User: The target is the ribosome assembly protein YhbY from Methanobacteriales, and the binder is a nanobody, with each chain numbered sequentially as shown. Structures and binding effects alike are computed here; none has been measured.

Target: MNRALSAMTINIGKSGINENVIEEIKRQLKDKEILKLRFSKNISSQKESYISQIIEKSNSKLIDLRGNVAVIIKKKR
Starting nanobody: QVQLQESGGGLVQAGGSLRLSCAVSGISVSKLDTYWYRQAPGKQRELVAIILGKGTTIYADSAKGRFTISRDNTKNTVYLQMDNLKPEDTAVYYCNALHGSTDYWGQGTQVTVSS

Predicted starting complex, target first:
Amino acid sequence: MNRALSAMTINIGKSGINENVIEEIKRQLKDKEILKLRFSKNISSQKESYISQIIEKSNSKLIDLRGNVAVIIKKKR
Amino acid sequence: QVQLQESGGGLVQAGGSLRLSCAVSGISVSKLDTYWYRQAPGKQRELVAIILGKGTTIYADSAKGRFTISRDNTKNTVYLQMDNLKPEDTAVYYCNALHGSTDYWGQGTQVTVSS
């Protein structure tokens, strides 16, 4: 639980998500198992679409969303 | 022990509706983060919708506006209401739940949408 508070944060901005962002998310999840995603305010209306794409493409799970910060964890499968 | 059982699939004509159920035993649904996935033949499994333990919902773009995830704590069941169904919604639908880091899957329920 407290690991989420200290988890590394990846910022998602106006450029959205691309192959490089997805690969960085995968790399961090492999290493850290838990990750924060911070969505800039100017893309707040798109954050749900980005979250669903990230969850799918990085094979991860959403465990918290507060404001513009999502917490994801590595999917064990 | 936690178990998930999907039901409510079937054959429906395009434009129709179905409600899928994921009955949960062994734990309260309010303590689970619950996911609906689907997988069509020859395709990768894809996310449809999420409902977190605290009630936050997220929808994949393919589901937004047509599908609604919800839960009934009294029946300990998560639902996926699917409206305005299209042939491309044809897939096996899976209920998946996360408690802590532990992952639970149901067996899947077939949805077939005919034109």

Take three substitutions in one design: serine in place of Asp33, glutamine in place of Tyr35 and serine in place of Thr56. What do they do?

Expert: Tyr35, in the binder's first variable loop (CDR1), lies against the target's Lys61, and its side chain hydrogen-bonds to the backbone of Leu62. Asp33 lightly touches Leu62 and Ile63; Thr56, in CDR2, grazes Leu65. Together the substitutions are predicted to be highly damaging, and the modelled complex loses any reliable placement. Glutamine is polar but has no aromatic ring to lay on Lys61, which may be part of the reason. The starting sequence remains the working design.

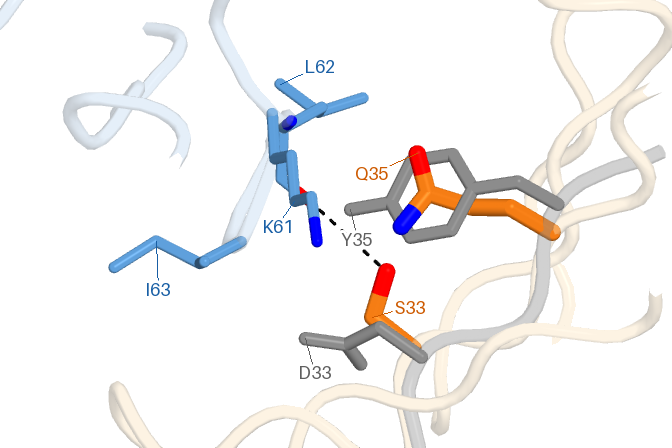
Glutamine in place of Tyr35 and serine in place of Asp33, near target residues Lys61, Leu62 and Ile63 (old side chains gray, new ones orange, target blue). These views use one predicted model apiece and draw its polar contacts as dashes; the text follows the consensus of the predictions, so the two can differ.

User: Now a single substitution in CDR2: tyrosine in place of Leu52.

Expert: Leu52 rests on the target's Leu62 and Asp64. With tyrosine there, the design is expected to be a far weaker binder, and no trustworthy interface is modelled. Tyrosine is bulkier and more polar than leucine, so it probably suits the greasy surface of Leu62 less well. Leu52 stays.

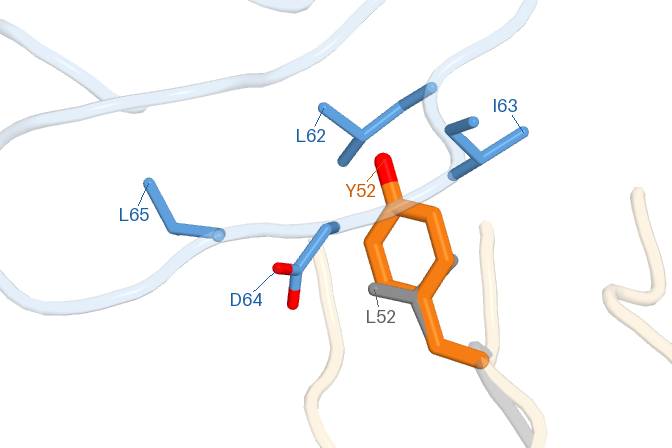
Tyrosine in place of Leu52, laid onto the earlier design's pose, with target residues Leu62, Ile63, Asp64 and Leu65.

User: What about leucine in place of Asp33, phenylalanine in place of Ile58 and tyrosine in place of Leu98?

Expert: Ile58, in CDR2, packs against Glu48 and Ile51 on a target helix. Leu98, in CDR3, covers Lys61, while Asp33 makes only slight contact with Leu62 and Ile63. This combination is a much poorer predicted binder, again without a dependable pose. Phenylalanine is larger than isoleucine and may crowd the helix, but the three effects cannot be separated. The working design is unchanged.

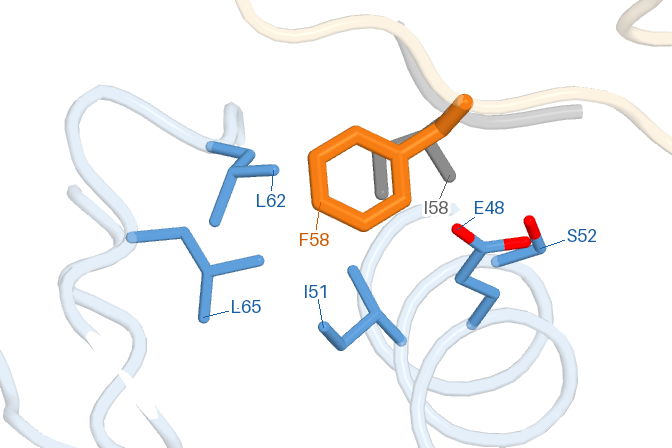
Phenylalanine in place of Ile58, with target residues Glu48, Ile51, Ser52, Leu62 and Leu65.

User: Try aspartate in place of Tyr35, tyrosine in place of Leu52 and glutamate in place of Ser101.

Expert: Tyr35 and Leu52 have the contacts already described, and Ser101, in CDR3, just reaches Lys76. The set is predicted to be severely deleterious, with the binding arrangement left unresolved. Tyrosine at 52 is damaging by itself, so it likely contributes here. The new acids face a lysine-rich surface, yet their charge does not rescue the design. None of the three is kept.

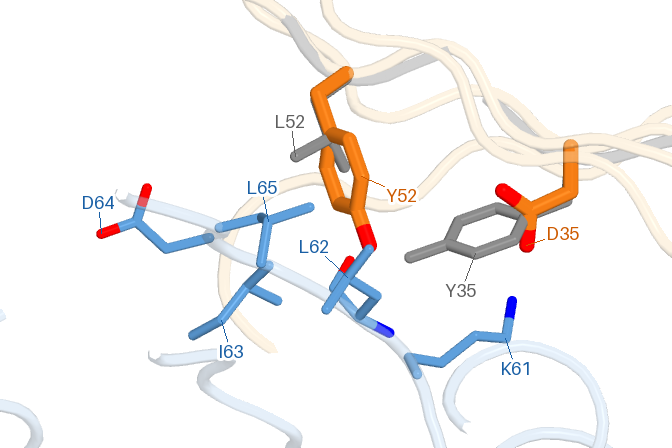
Tyrosine in place of Leu52 and aspartate in place of Tyr35, laid onto the earlier design's pose, with target residues Lys61, Leu62, Ile63, Asp64 and Leu65.

User: Consider arginine in place of Tyr59, alone.

Expert: Tyr59, at the end of CDR2, makes light contact with Glu48 and Ser52. Arginine is expected to make a far weaker binder, with no convincing pose. That is not obvious from charge, since arginine could in principle attract Glu48. The slight contacts do not explain so large a loss; the missing aromatic ring is one possibility. Tyr59 is retained.

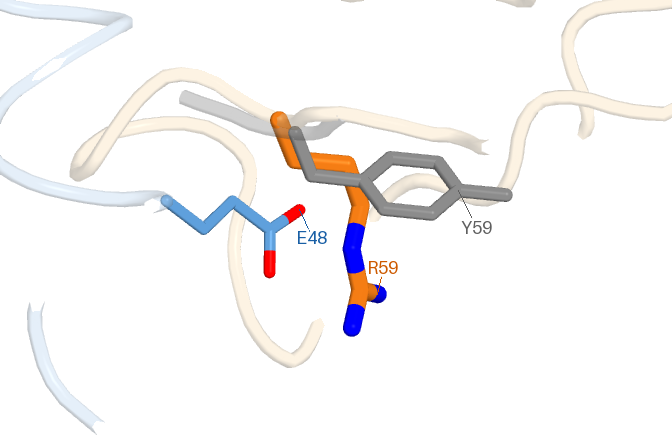
Arginine in place of Tyr59, with target residue Glu48.

User: Next, isoleucine in place of Tyr59, threonine in place of Asn96 and alanine in place of Asp103.

Expert: The two CDR3 residues both engage Lys61: Asn96 through a hydrogen bond, Asp103 through a salt bridge. Changing them along with Tyr59 is predicted to be strongly deleterious, and the model no longer settles on an interface. Alanine has no charge with which to hold Lys61, a plausible contributor among three. The working design stands.

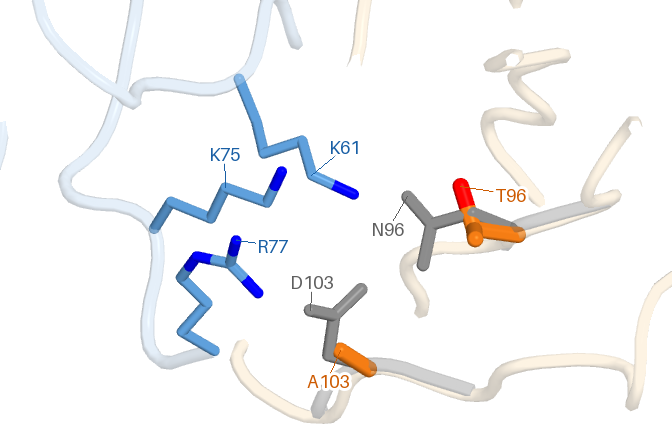
Alanine in place of Asp103 and threonine in place of Asn96, laid onto the earlier design's pose, with target residues Lys61, Lys75 and Arg77.

User: And serine in place of Tyr35, methionine in place of Leu98 and alanine in place of Asp103?

Expert: All three original residues meet Lys61: Tyr35 and Leu98 by packing, Asp103 by its salt bridge. The triple substitution is a far poorer predicted binder, without a credible pose. It removes both an aromatic ring and a negative charge from around one lysine, which may be too much to lose together. Nothing carries forward.

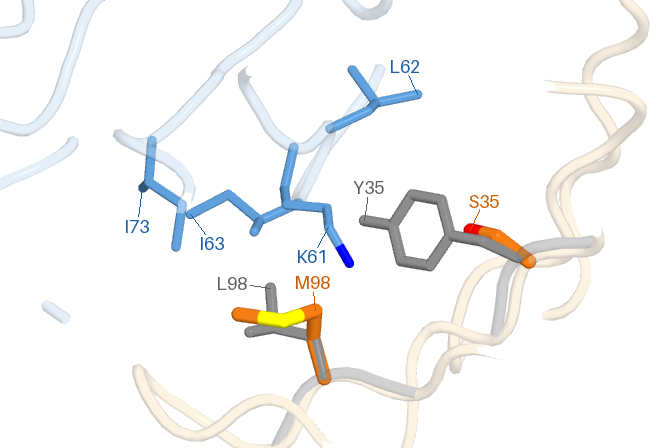
Methionine in place of Leu98 and serine in place of Tyr35, laid onto the earlier design's pose, with target residues Lys61, Leu62, Ile63 and Ile73.

User: Back to position 58: valine in place of Ile58, with nothing else altered.

Expert: Ile58 packs on Glu48 and Ile51. Valine is predicted to be beneficial, so it joins the working design. Val58 contacts Glu48 and Leu62. Nearby, the framework residue Leu47 packs on Glu56 and gains a hydrogen bond to it from its own backbone, while Thr56 packs on Leu65. Valine keeps the greasy character in a smaller side chain, which may let the neighbors settle closer.

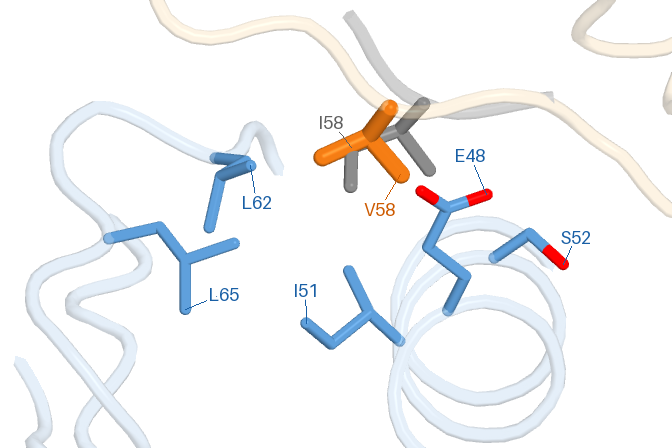
Valine in place of Ile58, with target residues Glu48, Ile51, Ser52, Leu62 and Leu65.

User: On that design, put valine in place of Gly53, tyrosine in place of Leu98 and proline in place of Gly100.

Expert: Leu98 now only brushes Lys61, Ile63 and Ile73, and neither glycine has a steady target contact. The combination is expected to be a stronger binder, and all three substitutions are adopted. Tyr98 packs on Lys61, Ile73 and Lys75, and its side chain hydrogen-bonds to the backbone of Lys76. Tyr37 also gains a hydrogen bond to Lys61, though Leu52 loses its packing on Ile63. Tyrosine's larger, aromatic surface may explain some of the gain, but Val53 and Pro100 arrive with it and cannot be judged separately.

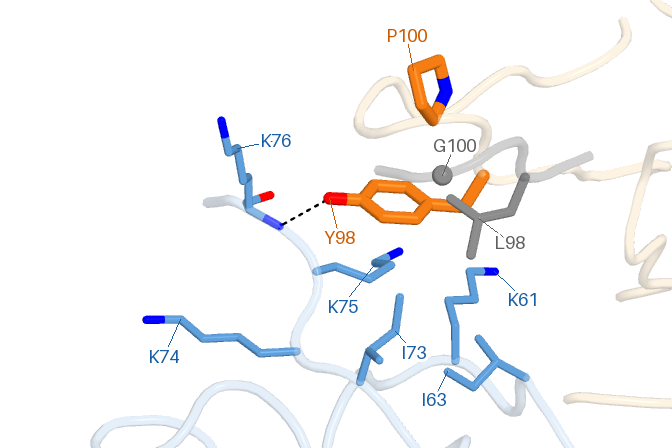
Tyrosine in place of Leu98 and proline in place of Gly100, with target residues Lys61, Ile63, Ile73, Lys74, Lys75 and Lys76.

User: From there, leucine in place of Ser28, tyrosine in place of Leu32 and phenylalanine in place of Tyr98.

Expert: Ser28 and Leu32, both in CDR1, have no steady target contact; Tyr98 has the contacts just described. Overall the set is predicted to be neutral, so the working design keeps its sequence. Phe98 still covers Lys61 and Ile73 but loses the hydrogen bond, and Asp103 loses its contacts with Lys75, including a salt bridge. Pro100 gains packing on Ile73. The nonpolar gain may roughly offset the polar losses.

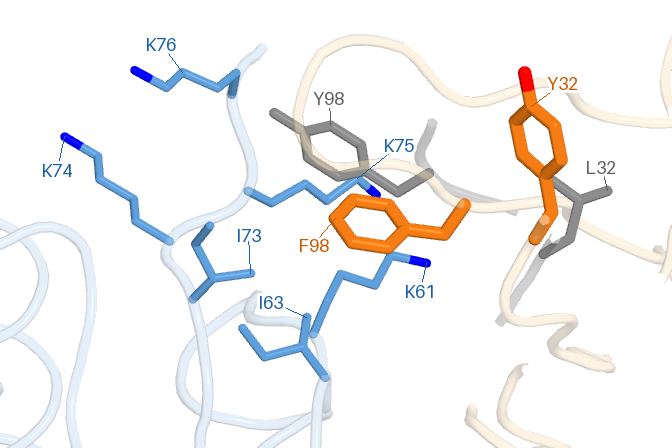
Phenylalanine in place of Tyr98 and tyrosine in place of Leu32, with target residues Lys61, Ile63, Ile73, Lys74, Lys75 and Lys76.

User: Suppose Ser28 stays, and the design has tyrosine in place of Leu32, valine in place of Asp33 and phenylalanine in place of Tyr98.

Expert: Asp33 lightly touches Leu62 and Ile63, and Tyr98 is still the CDR3 residue being replaced. This version is a better predicted binder, and its three substitutions enter the working design. Phe98 packs on Lys61, Ile63 and Ile73, while Leu52 extends onto Ile63 and Leu65. Val33 touches the same two residues as Asp33 did, just as lightly. A nonpolar side chain may suit them better than a charged one. Still, the comparison with the previous set cannot tell whether Val33 helps or Leu28 holds that set back.

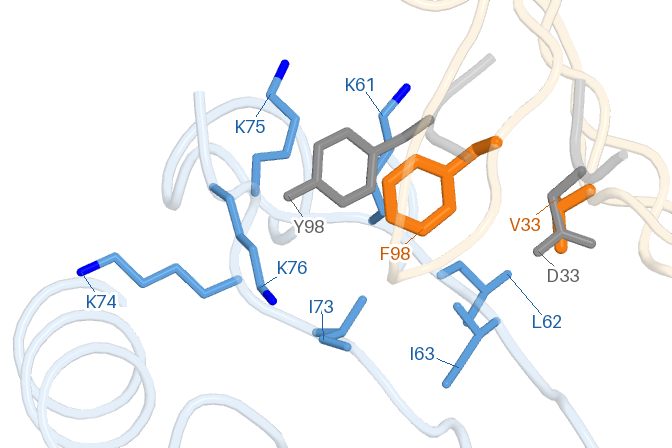
Phenylalanine in place of Tyr98 and valine in place of Asp33, with target residues Lys61, Leu62, Ile63, Ile73, Lys74, Lys75 and Lys76.

User: What does phenylalanine in place of Tyr35 do, on its own?

Expert: This tests the hydroxyl group, because the ring remains. Tyr35 packs on Lys61 and hydrogen-bonds to the backbone of Leu62. The substitution is predicted to be deleterious, though a pose survives. Phe35 still packs on Lys61, but the hydrogen bond is gone, the likeliest reason for the loss. Tyr35 remains.

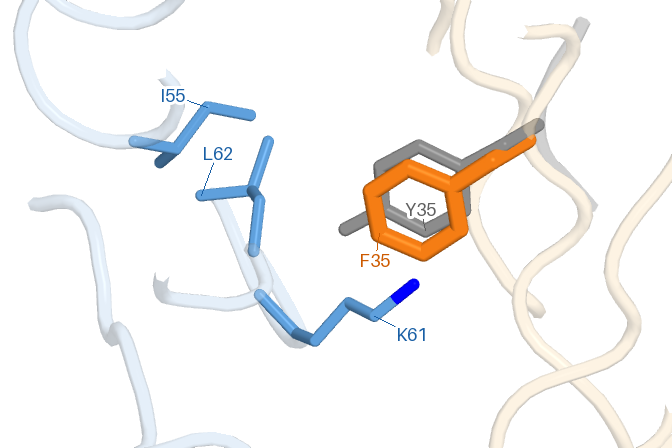
Phenylalanine in place of Tyr35, with target residues Ile55, Lys61 and Leu62.

User: Then isoleucine in place of Lys54, aspartate in place of Asn96 and phenylalanine in place of Pro100.

Expert: Lys54, in CDR2, forms a salt bridge with Asp64 and a side-chain hydrogen bond to the backbone of Leu65, though it also sits near the like-charged Arg66. Asn96 hydrogen-bonds to Lys61, and Pro100 packs on Ile73. The combination is expected to be a far weaker binder. Ile54 has no steady contact and Phe100 only skims Arg3 and Ile73, yet Asp96 and Asp103 both form salt bridges with Lys61. These mixed contacts do not identify the culprit. All three substitutions are dropped.

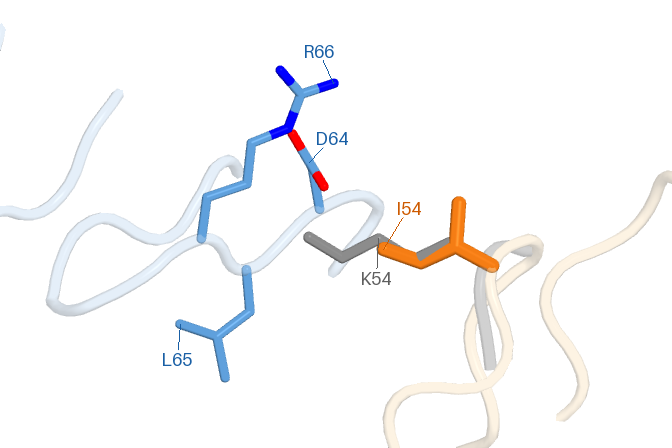
Isoleucine in place of Lys54, with target residues Asp64, Leu65 and Arg66.

User: How about serine in place of Tyr35, threonine in place of Leu52 and serine in place of Thr102?

Expert: Leu52 now packs on Leu62, Ile63, Asp64 and Leu65, Tyr35 keeps its contacts, and Thr102 has no steady one. The triple is predicted to be severely damaging, leaving no well-defined interface. Threonine offers less greasy surface than leucine, and serine no ring, so losses at both positions are plausible. The working design does not move.

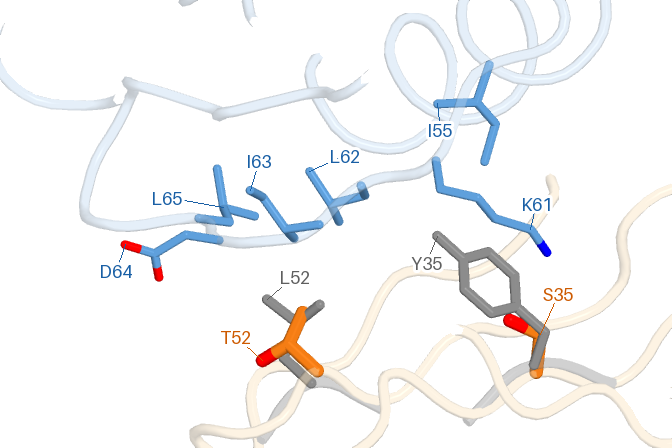
Threonine in place of Leu52 and serine in place of Tyr35, with target residues Ile55, Lys61, Leu62, Ile63, Asp64 and Leu65.

User: Now tyrosine in place of Leu52, histidine in place of Phe98 and tryptophan in place of Pro100.

Expert: Phe98 covers Lys61, Ile63 and Ile73, and Pro100 adds to the contact with Ile73. With Leu52 changed as well, the set is a much poorer predicted binder, and its pose cannot be trusted. Tyrosine at 52 already fares badly alone in the starting design, so it is a likely contributor; the CDR3 substitutions remain unresolved. All three are left out.

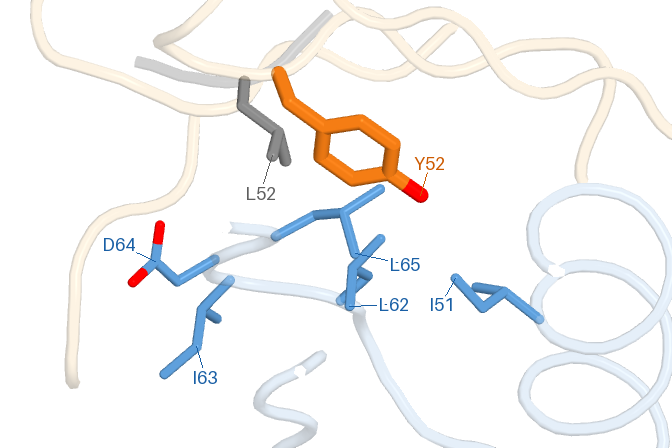
Tyrosine in place of Leu52, with target residues Ile51, Leu62, Ile63, Asp64 and Leu65.

User: Return to Lys54: serine there, with arginine in place of His99 and alanine in place of Thr102.

Expert: Lys54 has its salt bridge with Asp64 and its hydrogen bond to Leu65; His99 and Thr102 have no steady target contact. The group is predicted to be tolerated, with no real change in binding, so the working design is kept as it is. None of the three new residues makes a steady contact. Lys54's polar contacts may therefore be worth little overall, perhaps because Arg66 repels it, though a compensating effect from the other substitutions is possible.

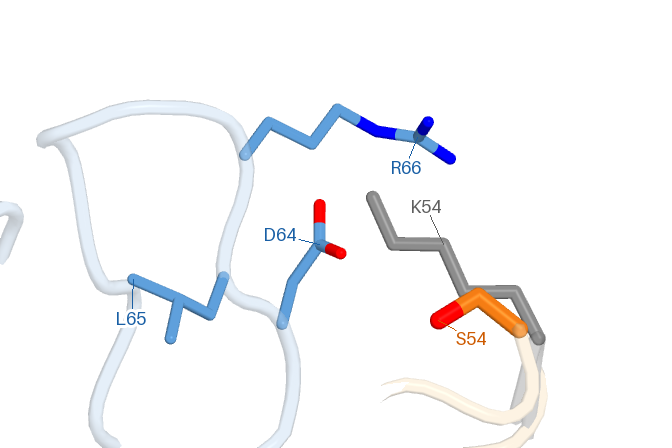
Serine in place of Lys54, with target residues Asp64, Leu65 and Arg66.

User: And phenylalanine in place of Tyr35, alanine in place of Leu52 and glycine in place of Pro100?

Expert: These remove the Tyr35 hydroxyl, most of Leu52's greasy side chain and Pro100's packing on Ile73. The design is expected to bind far more weakly, with no secure pose. Phe35 alone costs less and keeps its pose, so Ala52, Gly100 or the combination probably adds to the damage. The substitutions are rejected.

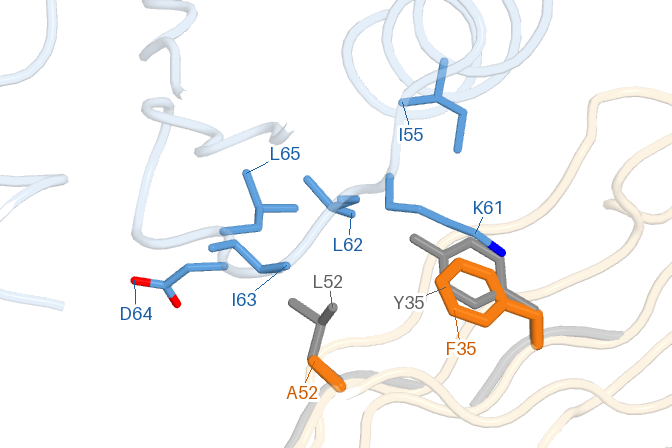
Alanine in place of Leu52 and phenylalanine in place of Tyr35, laid onto the earlier design's pose, with target residues Ile55, Lys61, Leu62, Ile63, Asp64 and Leu65.

User: Which sequence is the overall best?

Expert: It is the working design with Tyr32, Val33, Val53, Val58, Phe98 and Pro100, a much stronger predicted binder than the starting nanobody.

Final design: QVQLQESGGGLVQAGGSLRLSCAVSGISVSKYVTYWYRQAPGKQRELVAIILVKGTTVYADSAKGRFTISRDNTKNTVYLQMDNLKPEDTAVYYCNAFHPSTDYWGQGTQVTVSS

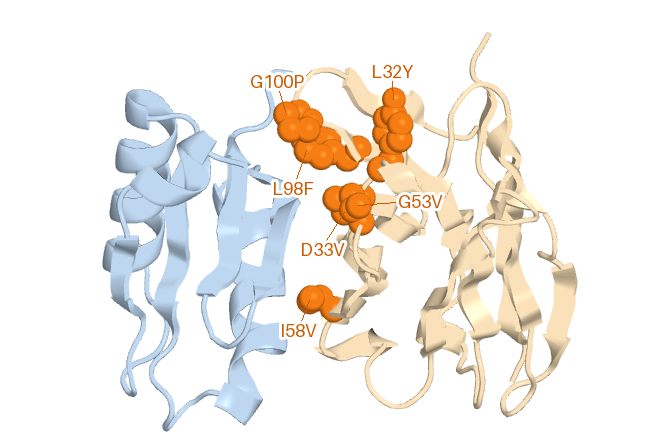
The whole final complex, target pale blue and binder pale orange, with side chains that differ from the start shown as orange spheres.

User: So what does this target want from a binder?

Expert: The predictions favor a greasy center ringed by polar contacts. Position 35 wants tyrosine: its ring covers Lys61 and its hydroxyl appears to matter, since phenylalanine alone is weaker. Position 52 wants leucine against Leu62, Ile63 and Leu65; tyrosine alone is very damaging, and threonine and alanine appear only in failing combinations. At 58, compact valine is favored over isoleucine, while phenylalanine fails in company. Tyr59 is best left alone, as arginine is badly predicted there, even though the contacts do not show why.

In CDR3, an aromatic residue at 98 can cover Lys61 and Ile73, and Pro100 can pack beside it. Both belong to improving combinations, so their separate worth is unproven, and tyrosine at 98 also appears in a failing set. Asn96 hydrogen-bonds to Lys61, and Asp103 forms a salt bridge with it in some of the models; keeping both is prudent, though neither is tested alone. Nonpolar Val33 is promising on the same terms.

Lys54 looks more replaceable: serine is tolerated within a group, whereas isoleucine appears in a failing one. At the edge, Asp61 hydrogen-bonds to Ser49 and Lys64 pairs with Glu48, but neither is varied. Above all, the predictions advise against losing the ring at 35 or the leucine at 52, and against assuming that a matching charge will make up for either.